Biochemist: Which surface of the target does the binder cover?

Structural biologist: A largely hydrophobic stretch of strands, flanked by the N-terminus and a short helix, on deoxyuridine 5'-triphosphate nucleotidohydrolase from Halomicroarcula. The binder is a 70-residue helical minibinder. Every structure and outcome here is computed, and none is measured.

Biochemist: The target sequence is MFKSGAFVADRLGDVREAQVQPNGVDLTLGAVYEQIEPGRIEQGGKTVGERRELDAEDGVYSLERGGYVVEYADRVVIPEGHVGFLYPRSSLLRNSCMLDTAVWDAGYEGRGEGLLEVHHPIELAEGARIAQLVLAEAAHEGTYEGSYQRENLD

The starting binder is MSYEEHKDDLEELGRQIAEETSSPVARRYAQQAVNIAEFLFDVYGGAPASPQSEAFFEQLKQEIRDLLRQ

Backbone model:
């Protein structure tokens, strides 16, 4: 079951009020990278192509159509018994950008990365809110309803 | 609604996106929404969605419907 934005914010600890939403916490843009060399994936190994960090002019990234890696500025914490999902804010979608994400496992702590697909040129400011982190309980706790809530109370 | 019913709804919206639009953004967002619903269905099955989960799934469905209008 999904948790409130207040629950998520409390776990991250260092977020601004503007980042807290009813169902999650908005994450902010920290850095943008583009791959400059090809990668290779084989049956027995892989290499990620070399990438470079893009420069922001006066705190703004001007991005042409392409694929980019974004690094979030916020420290993410996924507590035990939970899983994290990131999804793009609607402002990206409405500007023809998609932010792809994966499931973030319990126990993760760090700054994450995501694939940004730019299908029409866009300007993104450093610190812009681009994604929302939501947390869901990962175990079958819906089947333990009442048992964990009440069995641990005296 | 149950987690299963939300997954079924999102899968249907994903099929509609694939049939009715060429937008790569709409297709990727719909697939991401389906993947989230499938993960939670694998955890919760046919259990009723919590109020927070209900609100989140309805938000995803609404965004997909909005993208269908583009």
């Amino acid at each position: 079951m999904f948790k409130s934005g207040a629950f998520v914010a409390d776990r991250l600890g260092d977020v601004r009020e503007a980042q807290v939403q009813p169902n999650g916490v908005d994450l902010t843009l920290g850095a943008v990278y583009e791959q400059i060399e090809p990668g290779r994936i084989e049956q027995g190994g892989k290499t990620v192509g070399e990438r470079r960090e893009l420069d922001a002019e006066d705190g703004v990234y001007s991005l042409e159509r392409g694929g980019y890696v974004v690094e979030y500025a916020d420290r993410v914490v996924i507590p035990e018994g939970h899983v994290g999902f990131l999804y793009p804010r609607s402002s990206l979608l409405r500007n023809s950008c998609m932010l792809d994400t994966a499931v973030w496992d319990a126990g993760y702590e760090g700054r994450g990365e995501g694939l940004l697909e730019v299908h029409h040129p866009i300007e993104l400011a450093e610190g812009a809110r681009i994604a929302q982190l939501v947390l869901a309980e990962a175990a079958h706790e819906g089947t333990y309803e009442g048992s964990y809530q009440r069995e641990n109370l005296d | 609604m149950s987690y299963e019913e939300h997954k079924d709804d999102l899968e249907e919206l994903g099929r509609q996106i694939a049939e009715e639009t060429s937008s790569p953004v709409a297709r990727r967002y719909a697939q991401q929404a389906v993947n989230i619903a499938e993960f939670l269905f694998d955890v919760y099955g046919g259990a009723p969605a919590s109020p927070q989960s209900e609100a989140f799934f309805e938000q995803l469905k609404q965004e997909i419907r909005d993208l269908l209008r583009q």

What does F56V do, in the binder's helix 3?

Structural biologist: It gives a much better predicted binder and becomes the working design. F56 lay against the target's F2, Y87 and V134; valine keeps F2 and meets N23. The binder's Q52 gains hydrogen bonds to target N23 and the P22 backbone, so the smaller side chain may let the helix settle closer.

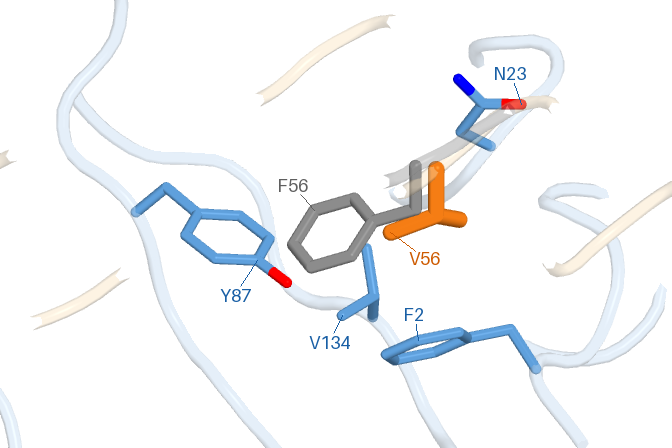
F56V beside target F2, N23, Y87 and V134, with the old side chain gray, the new one orange and target residues blue. The close-ups each come from a single predicted structure, whose polar contacts are dashed; the discussion ignores those that don't recur across predictions.

Biochemist: And Y44R/A55R, in helices 2 and 3?

Structural biologist: That variant is a far poorer predicted binder. Y44 hydrogen-bonded to the backbone of target M1 and E137; arginine trades those bonds for an E137 salt bridge. Position 55 only grazes target N23 either way. The lost bonds are a plausible cause, though the substitutions come together.

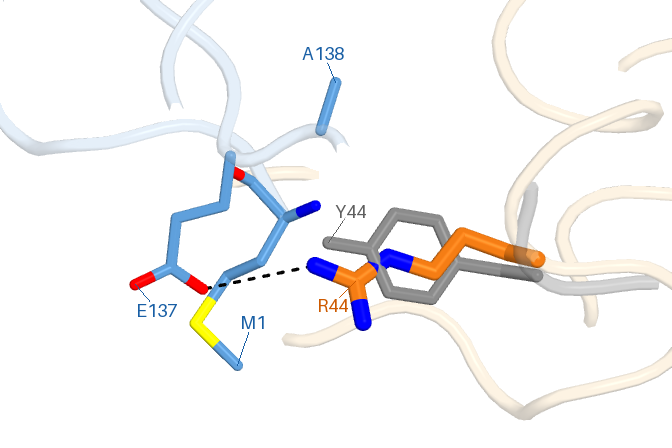
Y44R with target M1, E137 and A138.

Biochemist: What about V25H, early in helix 2?

Structural biologist: Predicted binding is much poorer. Valine nestles among the target's L93, S96, C97 and H119. Histidine hydrogen-bonds to the L93 backbone but loses C97 and H119, suggesting that this hollow suits a compact, nonpolar group.

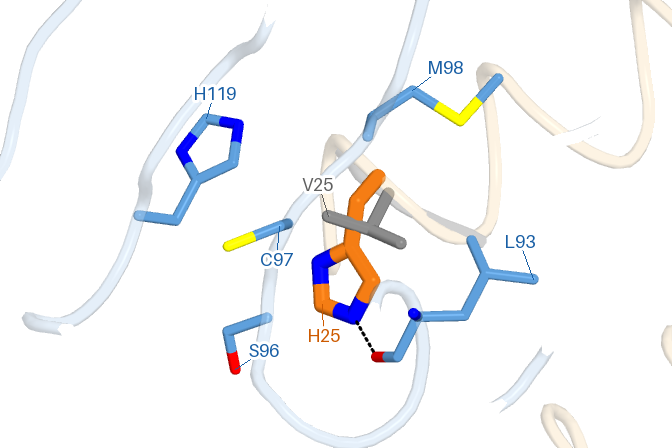
V25H with target L93, S96, C97, M98 and H119.

Biochemist: How does Q52M/V56Y fare, in helix 3?

Structural biologist: It is a much poorer predicted binder. Methionine cannot make Q52's hydrogen bonds to target P22 and N23, while tyrosine reaches V134 and leaves N23, resembling the original phenylalanine. Either the lost polarity or the restored bulk could be responsible.

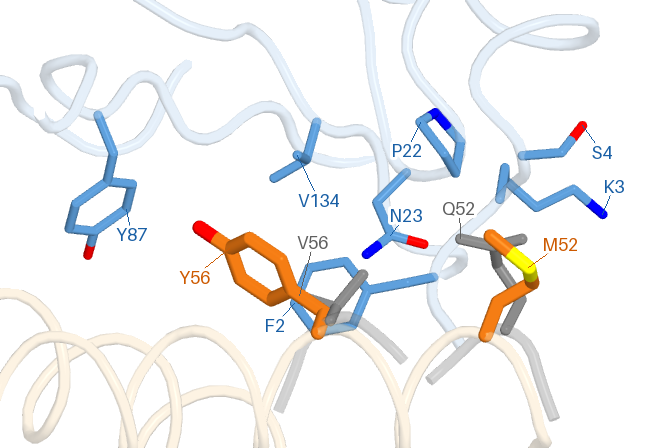
Q52M/V56Y with target F2, K3, S4, P22, N23, Y87 and V134.

Biochemist: And I36V, midway along helix 2?

Structural biologist: Predicted binding is about the same, so I36 stays. Valine keeps the contacts with target F85 and Y87 and adds F2. Either branched hydrophobe seems to suit these rings.

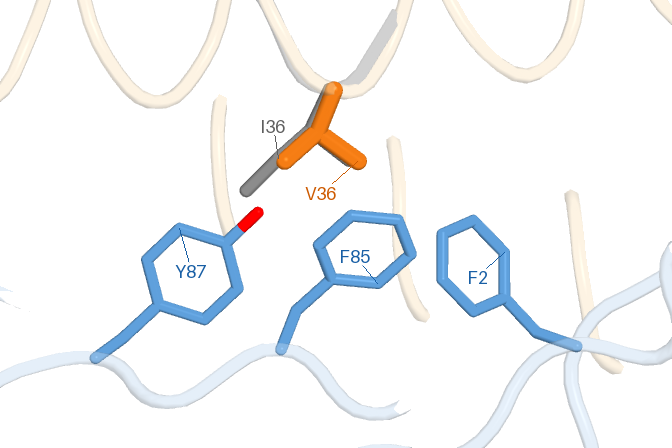
I36V with target F2, F85 and Y87.

Biochemist: What comes of Q32M/Q52D, in helices 2 and 3?

Structural biologist: A better predicted binder, which becomes the working design. Position 32 moves from the target's M98 to Y87, whose ring suits methionine. Aspartate gives up target F2 and the P22 bond but keeps K3, S4 and the N23 hydrogen bond. Its charge might complement K3, but neither substitution can take the credit alone.

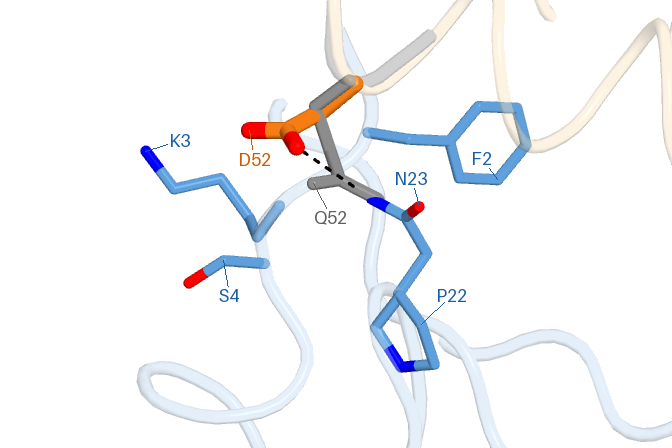
Q52D with target F2, K3, S4, P22 and N23.

Biochemist: And L40M/F41Y, in helix 2?

Structural biologist: This is an equivalent predicted binder, and it isn't kept. Methionine retains leucine's contacts with target F2 and A136, exchanging F85 for M1. Neither residue at 41 contacts the target consistently.

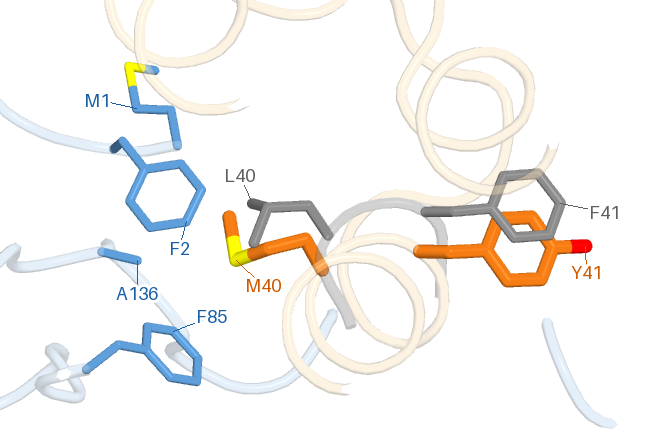
L40M/F41Y with target M1, F2, F85 and A136.

Biochemist: What about L40Q?

Structural biologist: The variant is a far poorer predicted binder. Glutamine hydrogen-bonds to the target's M1 backbone but loses F85 and A136, and the binder's Y44 loses its bond to target E137. Glutamine is close to methionine in size, so polarity is the likely problem.

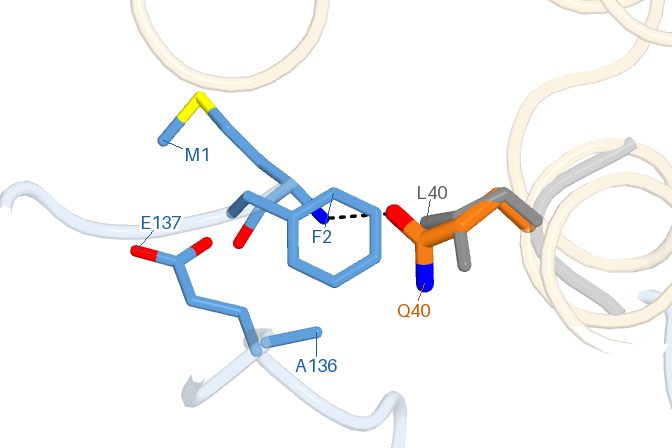
L40Q with target M1, F2, A136 and E137, the old binder laid onto the new pose.

Biochemist: And S53L/E63S, both in helix 3?

Structural biologist: Predicted binding is much poorer. S53 hydrogen-bonded to the target's F2 backbone, and E63 bonded to S90 while resting against L93. The variant cannot be placed reliably on the target, so its contacts are unknown. Leucine lacks serine's hydroxyl, but either change could contribute.

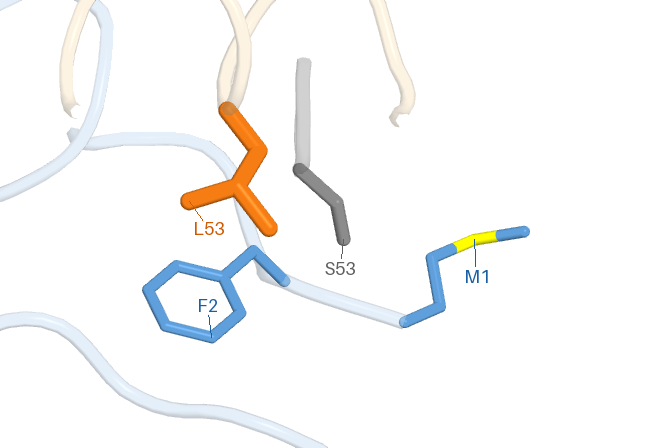
S53L with target M1 and F2.

Biochemist: How about E63S/D66K, near that helix's end?

Structural biologist: It is a poorer predicted binder. Serine loses target S90 and L93, presumably being too short. Lysine replaces D66's salt bridge to target R94 with a glancing contact between like charges. Their separate costs are unknown.

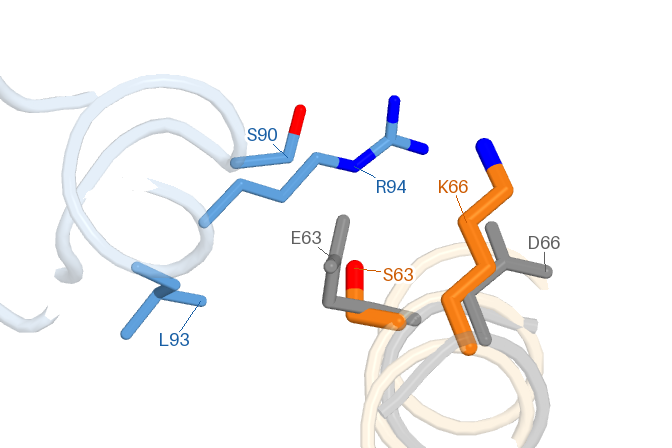
E63S/D66K with target S90, L93 and R94.

Biochemist: And S50W, in the loop before helix 3?

Structural biologist: That makes a poorer predicted binder. Serine sat against target M1, whereas tryptophan finds no lasting partner. The binder's Y3 also loses M1, and D52 loses target K3, so the large ring may unsettle the fit around the target's N-terminus.

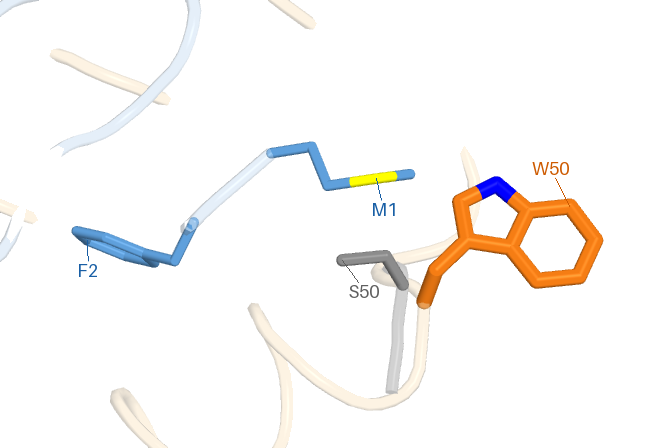
S50W with target M1 and F2.

Biochemist: What does L40F/Y44A do, in helix 2?

Structural biologist: It yields a much poorer predicted binder. Phenylalanine keeps target F2, F85 and A136, but alanine only brushes M1 and loses the backbone bonds to M1 and E137. As with Y44R, suspicion falls on losing tyrosine, though crowding at 40 isn't excluded.

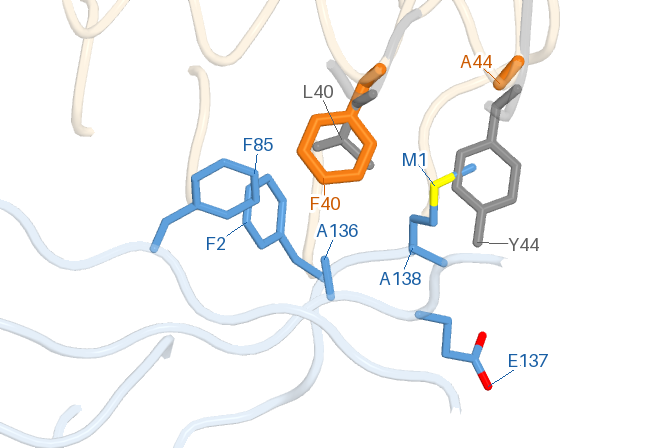
L40F/Y44A with target M1, F2, F85, A136, E137 and A138.

Biochemist: And L40M alone?

Structural biologist: Predicted binding is essentially unchanged, and leucine stays. Methionine again swaps target F85 for M1 while holding F2 and A136, supporting the idea that hydrophobic character matters here more than exact shape.

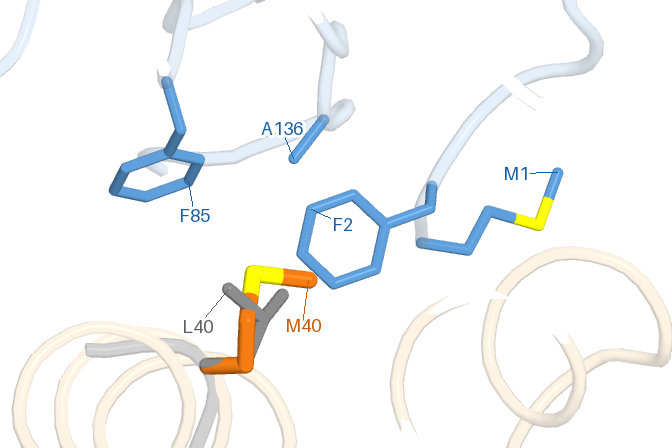
L40M with target M1, F2, F85 and A136.

Biochemist: What about R28E/M32V, in helix 2?

Structural biologist: It is a comparable predicted binder and isn't carried forward. Glutamate keeps target M98 but replaces R28's salt bridges to D100 and E117 with nearby like charges, and valine only skims Y87 and M98. The binder's E63 gains a salt bridge to target R94, which may compensate, but the contacts don't really explain this tolerance.

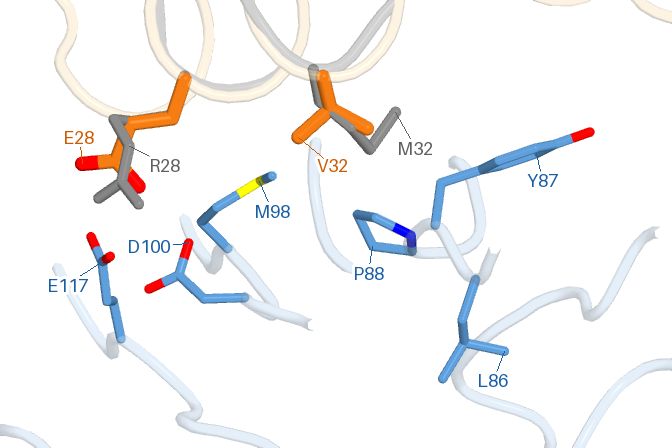
R28E/M32V with target L86, Y87, P88, M98, D100 and E117.

Biochemist: And F39V/S50M, in helix 2 and the following loop?

Structural biologist: The pair gives a far poorer predicted binder. F39 spanned the target's V83, F85 and A138; valine reaches only F85. Methionine at 50 keeps target M1. The lost hydrophobic coverage is the likelier cause, though it isn't isolated.

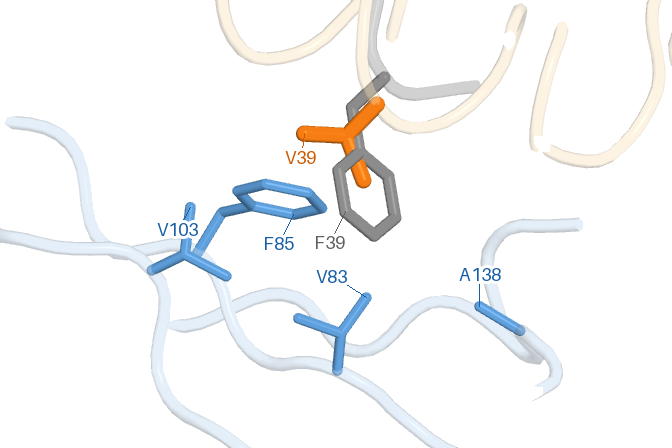
F39V with target V83, F85, V103 and A138.

Biochemist: How does T21S fare, in the loop before helix 2?

Structural biologist: Predicted binding is much as before, and T21 stays. Neither side chain has a consistent target contact, which fits a neutral result.

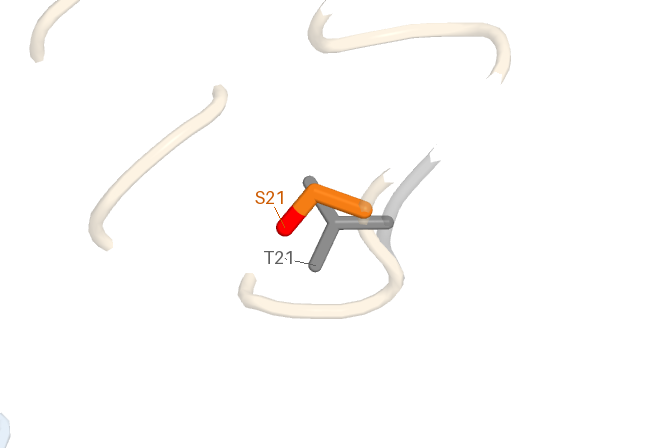
T21S, with no target residue close enough to draw.

Biochemist: And L60V, in helix 3?

Structural biologist: It is a much poorer predicted binder. Both residues touch target Y87, but the binder's I36 loses target F2, and L40 loses F85 and A136. Leucine may brace helix 2, and valine is also less suited to helices.

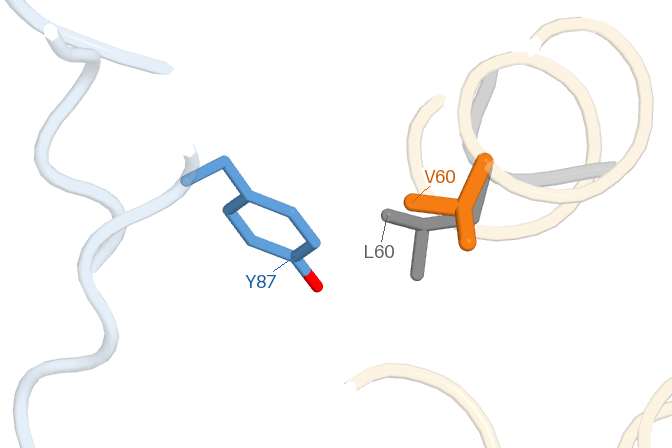
L60V with target Y87.

Biochemist: Which design is best overall?

Structural biologist: The one carrying Q32M/Q52D/F56V, a much better predicted binder than the start, with a confidently modelled interface.

Its sequence is MSYEEHKDDLEELGRQIAEETSSPVARRYAQMAVNIAEFLFDVYGGAPASPDSEAVFEQLKQEIRDLLRQ

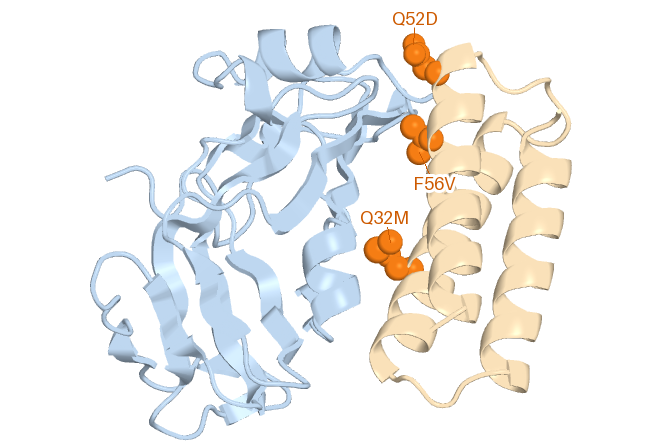
The final complex, target pale blue and binder pale orange, with side chains that differ from the start as orange spheres.

Biochemist: So what does this target want from a binder?

Structural biologist: The predictions favor hydrophobic side chains of the right size over its F2, F85 and Y87. On the binder, that means valine rather than an aromatic at 56, leucine at 60, isoleucine or valine at 36, and leucine or methionine at 40. Compact V25 suits the hollow beside target L93.

Paired substitutions suggest, less firmly, keeping F39 and Y44, combining M32 with D52, and preserving the hydrogen bonds of S53 and E63 and D66's salt bridge to target R94. The salt bridges of binder R28 appear dispensable, at least alongside M32V. The predictions argue against histidine at 25, glutamine at 40, tryptophan at 50 and valine at 60: a new hydrogen bond does not seem to repay lost hydrophobic fit.